A tryptophan sits in a long loop of the binding site, which also includes several histidines and a hydrophobic helical patch. The target is a mono/diheme cytochrome c family protein from Alphaproteobacteria, and the design is a 69-residue minibinder. All structures and binding effects described here are computed, not measured.

Target sequence: MRLALALALVAGPALGEGLLPYEDAERVAEGRALYAENCASCHGADLEGEPDWQTPDAEGYLPAPPHDETGHTWHHPDPLLVRIVTEGTEAIVGGDYRSTMIGFGDILSEEEILNVLAYIKSTWPDEIRKMHDEMNARASGG

Starting binder: PFTEEDVREVLEELIRKAEEIAGEPVPDPDWYEERLRKIRRQARAEGLSPEEIRRRLKRAFISLMFGLN

Predicted structure:
Amino acid sequence: MRLALALALVAGPALGEGLLPYEDAERVAEGRALYAENCASCHGADLEGEPDWQTPDAEGYLPAPPHDETGHTWHHPDPLLVRIVTEGTEAIVGGDYRSTMIGFGDILSEEEILNVLAYIKSTWPDEIRKMHDEMNARASGG
Amino acid sequence: PFTEEDVREVLEELIRKAEEIAGEPVPDPDWYEERLRKIRRQARAEGLSPEEIRRRLKRAFISLMFGLN
């Protein structure tokens, strides 16, 4: 009896290059649909966020921020982005912090969350994506 | 009273904690300071106590920094 261990030749992205498949057209297209269904009502169909998103409301909550280059989404490495969307900001920050954005881990699969984030990243200017890629390389290689 | 100097002290603490969570430096700390100073002025005009102002600044910083609120 021969046990042949076949090494899979098609590996995903190299370690340290990020988790978001923003160059995969099919996954980006799925991410766009998921974004429209789950995110756009708050973050905007054009990723522009809500008006006055930097100003707290009467209860002290900020409106939904943009996911385009004018927001701060691209400032975070991929593992943190996935964690924020999966768990929600309350779980990450802890303590008495409260947020109106729920975690999506019970609603979307991990793959679906990656596709949403891939769609978001796919919309950024090339310069912003390059800066974000460098951040991911630093976070994983550092 | 909650002063503009208190904003800087609160911001320094928030940056330190956020960098521990994110594993990366907070980008452009002056941008955050400008926003928090504006929020403090509005909160004072609304009559909020120093403790309520601090809580509002903490919430705003976290929301601005982590971007997915």

Each mutant is made from and compared with the reference, the best design so far. Replaced residues belong to the binder, and the residues they contact belong to the target.

R59→N replaces a helix 3 arginine that hydrogen-bonds to the target's E59 backbone and rests against Y61. The mutant is predicted to bind more tightly than the starting design and becomes the reference. The asparagine lies against Y97, while binder I21 reaches V93 and binder N69 adds a backbone hydrogen bond to S99, so the benefit may be partly indirect.

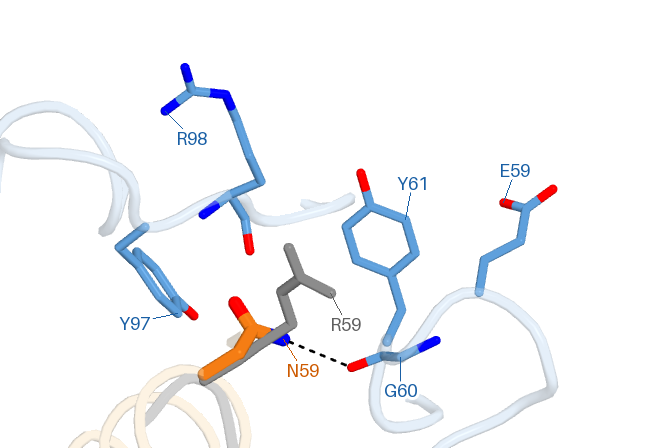
R59→N near target E59, Y61 and Y97, with the old side chain gray, the new one orange and target residues blue. Only one of the repeated predictions is pictured each time, with dashes for its possible hydrogen bonds; the text goes by what most predictions agree on, which may be fewer bonds.

N59→R with M65→L alters the asparagine on Y97 and a methionine on H76. The pair is expected to be about neutral for binding, and the reference stands. Arginine regains its earlier partners while touching Y97, leucine preserves the H76 contacts, and binder N69 loses its backbone bond to S99. The leucine may offset the arginine's cost.

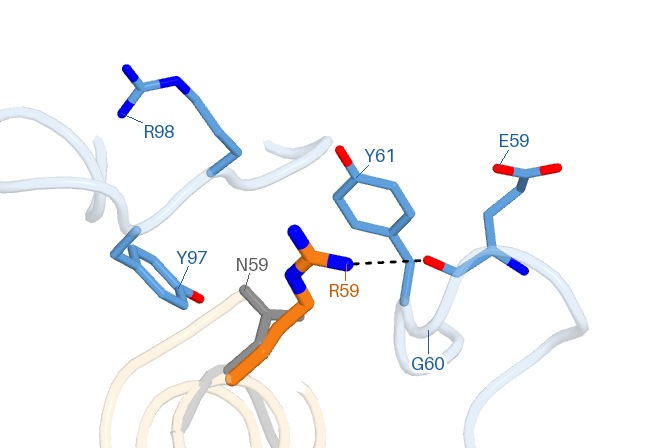
N59→R near target E59, Y61 and Y97.

W31→H, N59→F and A60→M change a helix 2 tryptophan on Q54 and H72, the asparagine on Y97, and an alanine grazing P56 and L62. Predicted affinity is sharply down. No reliable bound pose emerges; crowding by the methionine is one possible cause.

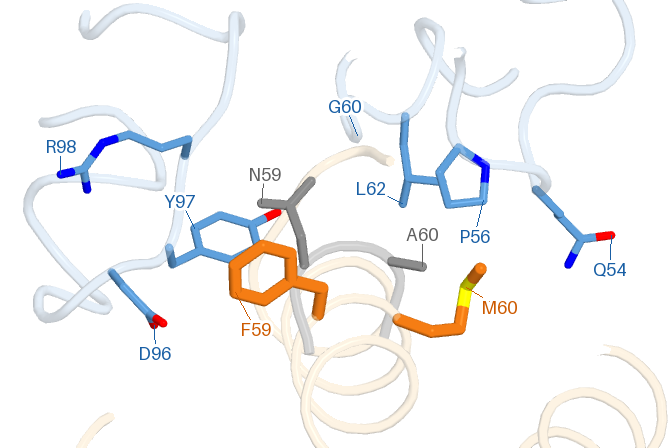
N59→F and A60→M near target P56, L62 and Y97.

E24→I, Y32→F and L68→M replace a loop glutamate on P77, a tyrosine hydrogen-bonded to H72, and a tail leucine among H67, T73, I84 and M101. With these replacements, recognition is expected to deteriorate. The binder's placement is uncertain, and losing the tyrosine hydroxyl is only one candidate explanation.

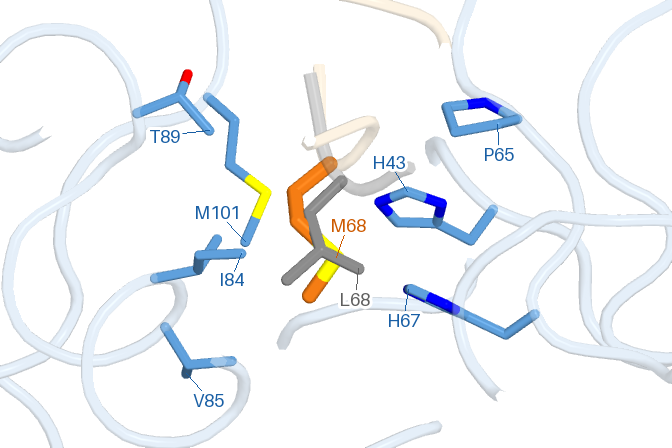
L68→M near target H67, I84 and M101.

A22→L and N59→E change a helix 1 alanine that skims P77 and L80, and the asparagine on Y97. Computed affinity falls steeply, leaving no dependable pose. Added bulk, or a new negative charge near target E59, could be responsible.

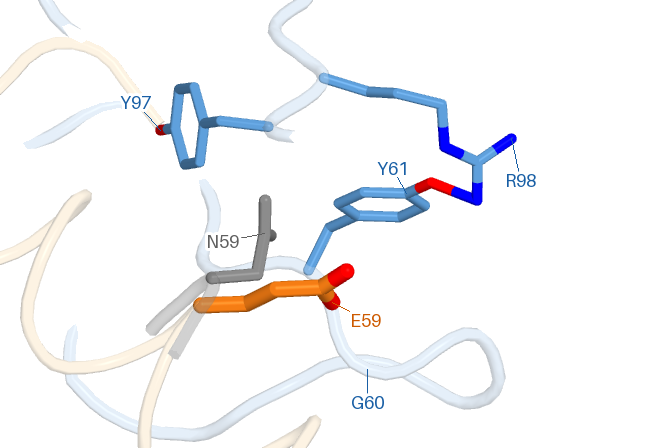
N59→E near target Y61, Y97 and R98.

N59→V and L68→Q alter the Y97 contact and the tail leucine beside I84 and M101. This mutant is modelled as binding less tightly than the reference. Its pose is unresolved, but a polar amide plausibly suits the leucine's largely hydrophobic surroundings poorly.

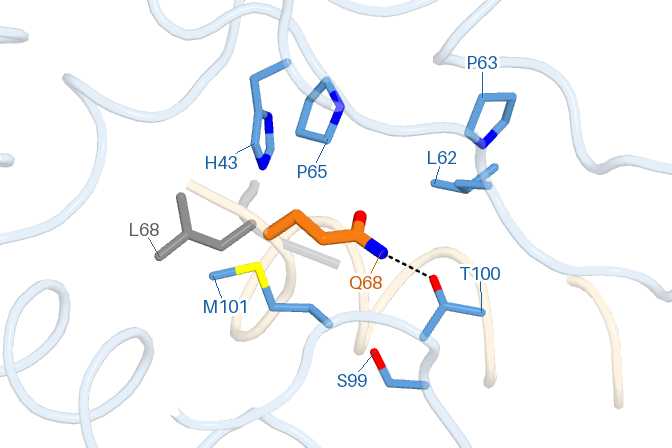
L68→Q near target P65, S99 and M101.

W31→S, I39→M and I62→W replace the tryptophan on Q54 and H72, an isoleucine on P56, and another against V93 and Y97. The mutant is predicted to bind less tightly. Without a trustworthy pose, a lost ring at binder position 31 and excess bulk at 62 both remain possible causes.

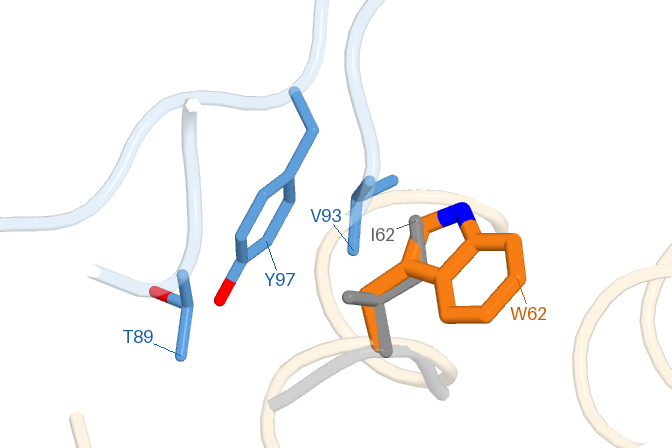
I62→W near target T89, V93 and Y97.

R35→T, M65→T and F66→N change an arginine hydrogen-bonded to Q54, the methionine on H76, and a phenylalanine against L80 and I84. The set is expected to be highly detrimental to binding. No clear pose results; smaller polar side chains probably leave the hydrophobic patch poorly covered.

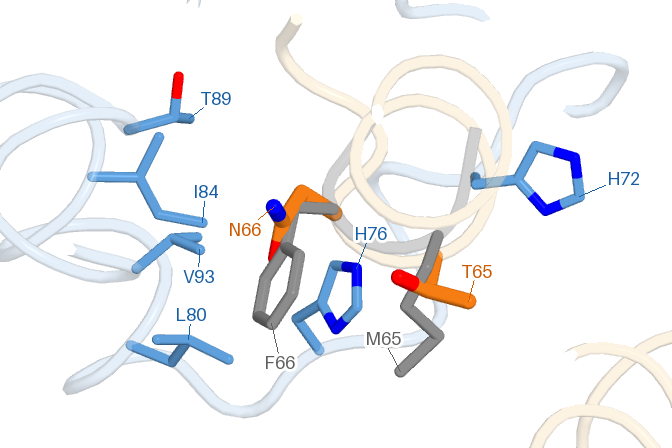
F66→N and M65→T near target H76, L80 and I84.

W31→Y and L68→M replace the tryptophan on Q54 and H72 and the leucine among H67, T73, I84 and M101. Predicted affinity is up, and both are carried forward. Tyrosine keeps a ring on H72 and hydrogen-bonds to Q54, while methionine trades T73 for V85. Either the new polar contact or the flexible hydrophobic chain may outweigh the loss of binder Y32's hydrogen bond to H72.

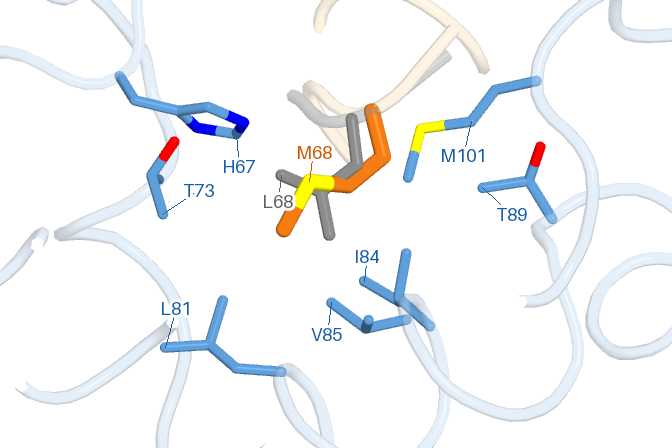
L68→M near target H67, I84, V85 and M101.

I21→Y and N59→M alter a helix 1 isoleucine on V93 and the asparagine on Y97. With both made, modelled recognition deteriorates. Tyrosine reaches L80, R83, E87 and I92, and methionine spans G60, Y61 and Y97. However, binder P27 leaves H75, and binder R35 and S63 lose hydrogen bonds to T55 and Y97, suggesting that the new contacts displace more useful ones.

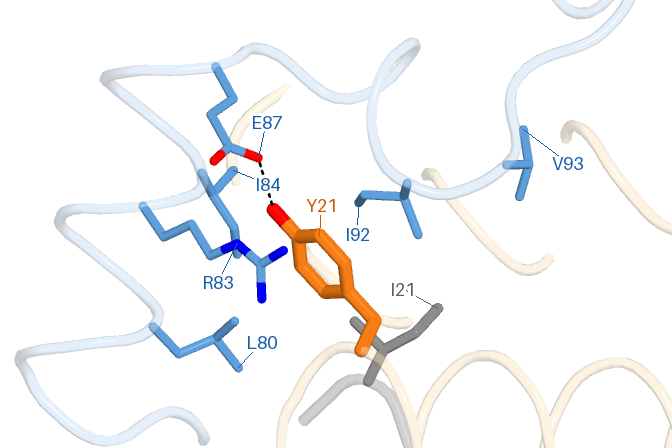
I21→Y near target L80, R83, E87 and I92.

K38→R replaces a helix 2 lysine with no persistent target contact. Computed affinity stays about level, and the reference is retained. The arginine also finds no steady partner and preserves the charge, which probably explains the result.

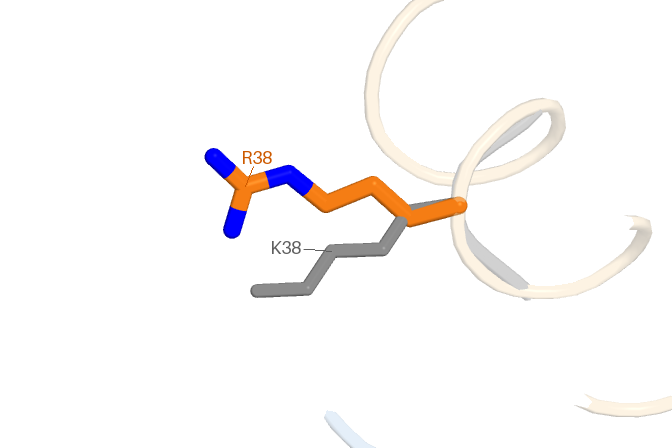
K38→R, with no target residue close enough to be drawn.

I39→L, A60→S and N69→E change the isoleucine on P56, the alanine grazing P56 and L62, and the terminal asparagine, which hydrogen-bonds to the backbone of L62, P63 and M101. This mutant is modelled as binding less tightly. Leucine and serine keep the old contacts, but glutamate has no stable partner, and binder R56 loses its bond to the A58 backbone. These lost polar anchors are the likely cost.

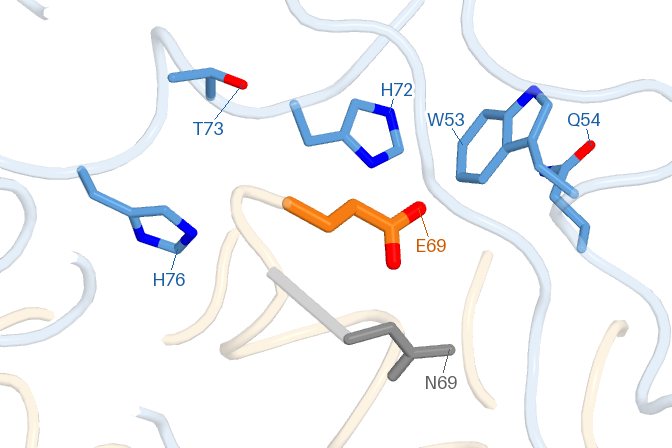
N69→E, with the old binder laid onto the new pose, near target W53, H72 and H76.

A22→L, L64→V and F66→Y replace the alanine skimming L80, a helix 3 leucine against W53, Q54 and L62, and the phenylalanine on L80, I84 and V93. The mutant is predicted to bind far less tightly. It cannot be placed reliably, although a shorter valine or a buried hydroxyl could disturb hydrophobic packing.

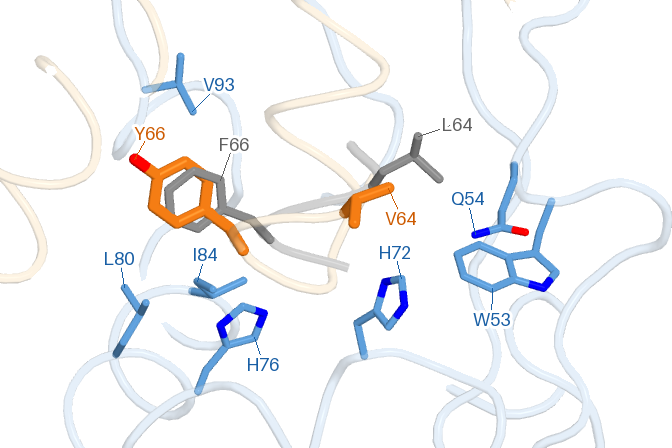
F66→Y and L64→V near target W53, Q54, L80 and I84.

L64→Q and M68→H alter the same leucine and the methionine among H67, I84, V85 and M101. The pair is expected to be strongly detrimental to binding. No settled pose is found, plausibly because both replacements put polar groups where nonpolar ones were packed.

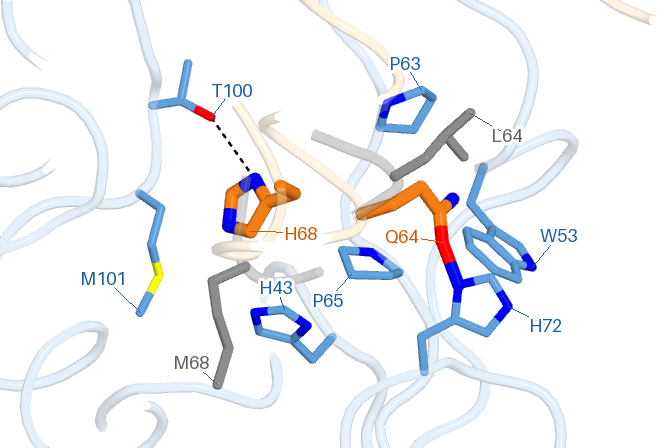
M68→H and L64→Q near target W53, H72 and M101.

S63→D, M65→Y and F66→L change a serine that touches L62 and hydrogen-bonds to Y97, the methionine on H76, and the phenylalanine on L80, I84 and V93. Predicted affinity is up, making this the reference. Aspartate keeps the serine's contacts and also packs against Y97, tyrosine stays on H76, and leucine meets T89 while its backbone bonds to H76. Binder M68 gains T73 and L81. Closer seating here may outweigh contacts lost by binder I21, N59 and N69, though no single replacement can be credited.

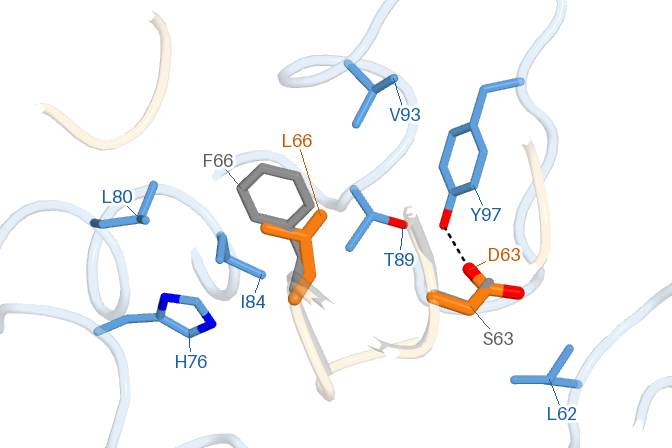
F66→L and S63→D near target L62, H76, T89 and Y97.

R56→N and N69→Y replace an arginine that lies along P56 and G60 and bonds to the A58 backbone, and the asparagine bonded to the L62 and P63 backbone. With these replacements, recognition is expected to deteriorate greatly. Tyrosine contacts H43, L62, P63, P65 and M101 but drops the P63 bond, while the short asparagine only brushes G60. A looser hold on this target loop is the probable cause.

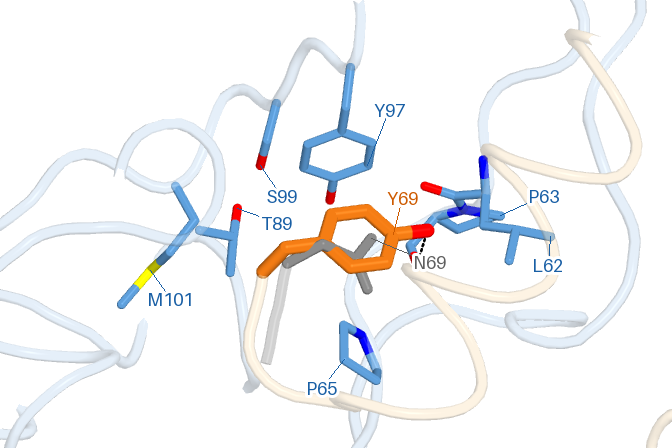
N69→Y near target L62, P63, P65 and M101.

Y31→S and D63→N alter the tyrosine on Q54 and H72 and the aspartate on L62 and Y97. Computed affinity falls sharply, and the pose is undetermined. Removing the ring or neutralizing Y97's hydrogen-bond partner could each contribute.

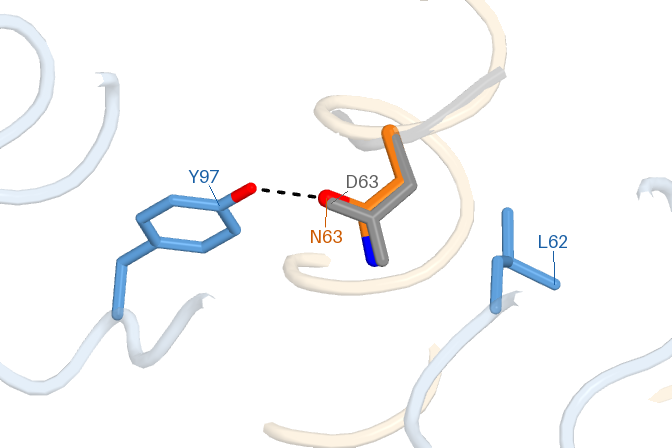
D63→N near target L62 and Y97.

E46→R and I62→L change a helix 2 glutamate with no lasting target contact and the isoleucine against V93 and Y97. This mutant is modelled as binding more tightly and becomes the reference. Arginine hydrogen-bonds to the A58 backbone, and leucine retains both partners. Binder K17 and R55 also gain bonds to the backbone of V93 and E59, respectively, so added polar anchoring is a plausible explanation.

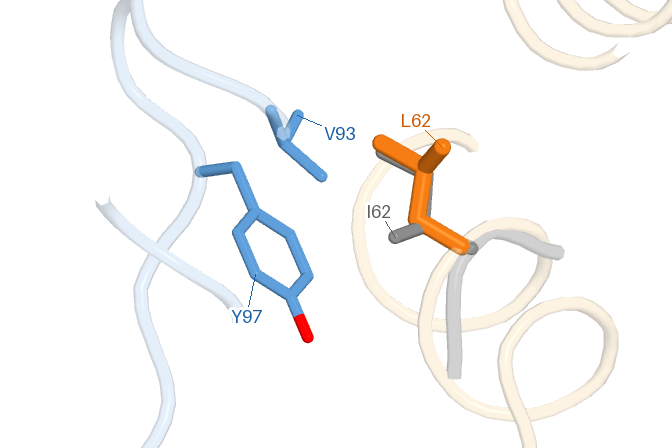
I62→L near target V93 and Y97.

R56→F and L66→F replace the arginine bonded to A58 and lying along E59 and G60, and the leucine on T89. The mutant is predicted to bind less tightly. Binder F66 covers I84, T89, I92 and V93, but binder F56 cannot supply the A58 bond, and binder R55 loses its bond to Y61. The broader packing apparently fails to compensate.

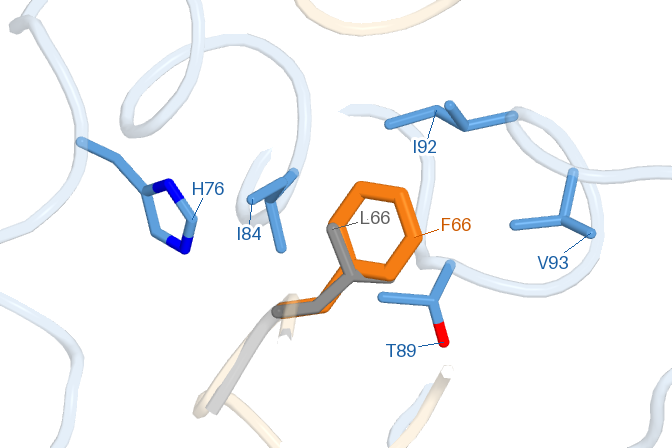
L66→F near target I84, T89, I92 and V93.

The best design overall carries W31→Y, E46→R, R59→N, I62→L, S63→D, M65→Y, F66→L and L68→M. It is predicted to bind far better than the starting design, with a confidently modelled interface.

Final binder: PFTEEDVREVLEELIRKAEEIAGEPVPDPDYYEERLRKIRRQARARGLSPEEIRRRLKNAFLDLYLGMN

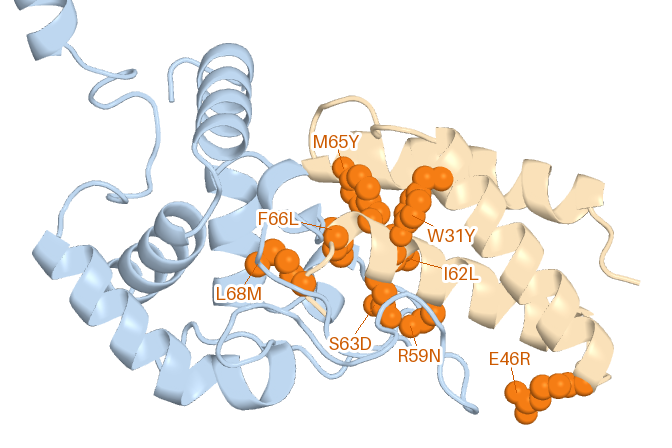
The final complex, with the target pale blue, the binder pale orange and side chains that differ from the start as orange spheres.

The predictions favor an interface carried by binder helix 3 and the tail, with nonpolar side chains at its center: leucine at 64 against target W53, leucine or isoleucine at 62 against V93 and Y97, leucine or phenylalanine at 66 on the helical patch, and methionine or leucine at 68 beside I84. Around these, the favored combination has tyrosine at 31 for Q54 and H72, tyrosine at 65 on H76, and aspartate at 63 and asparagine at 59 beside Y97. Only that asparagine's benefit is shown by a single replacement.

The predictions also favor hydrogen-bond donors for the backbone of the target's long loop, notably arginines at binder positions 46, 55 and 56 and asparagine at 69. Mutants with combined replacements argue against polar side chains at 64, 66 or 68, serine at 31, much larger residues at 21, 22, 60 or 62, and trading the loop's hydrogen bonds for extra packing.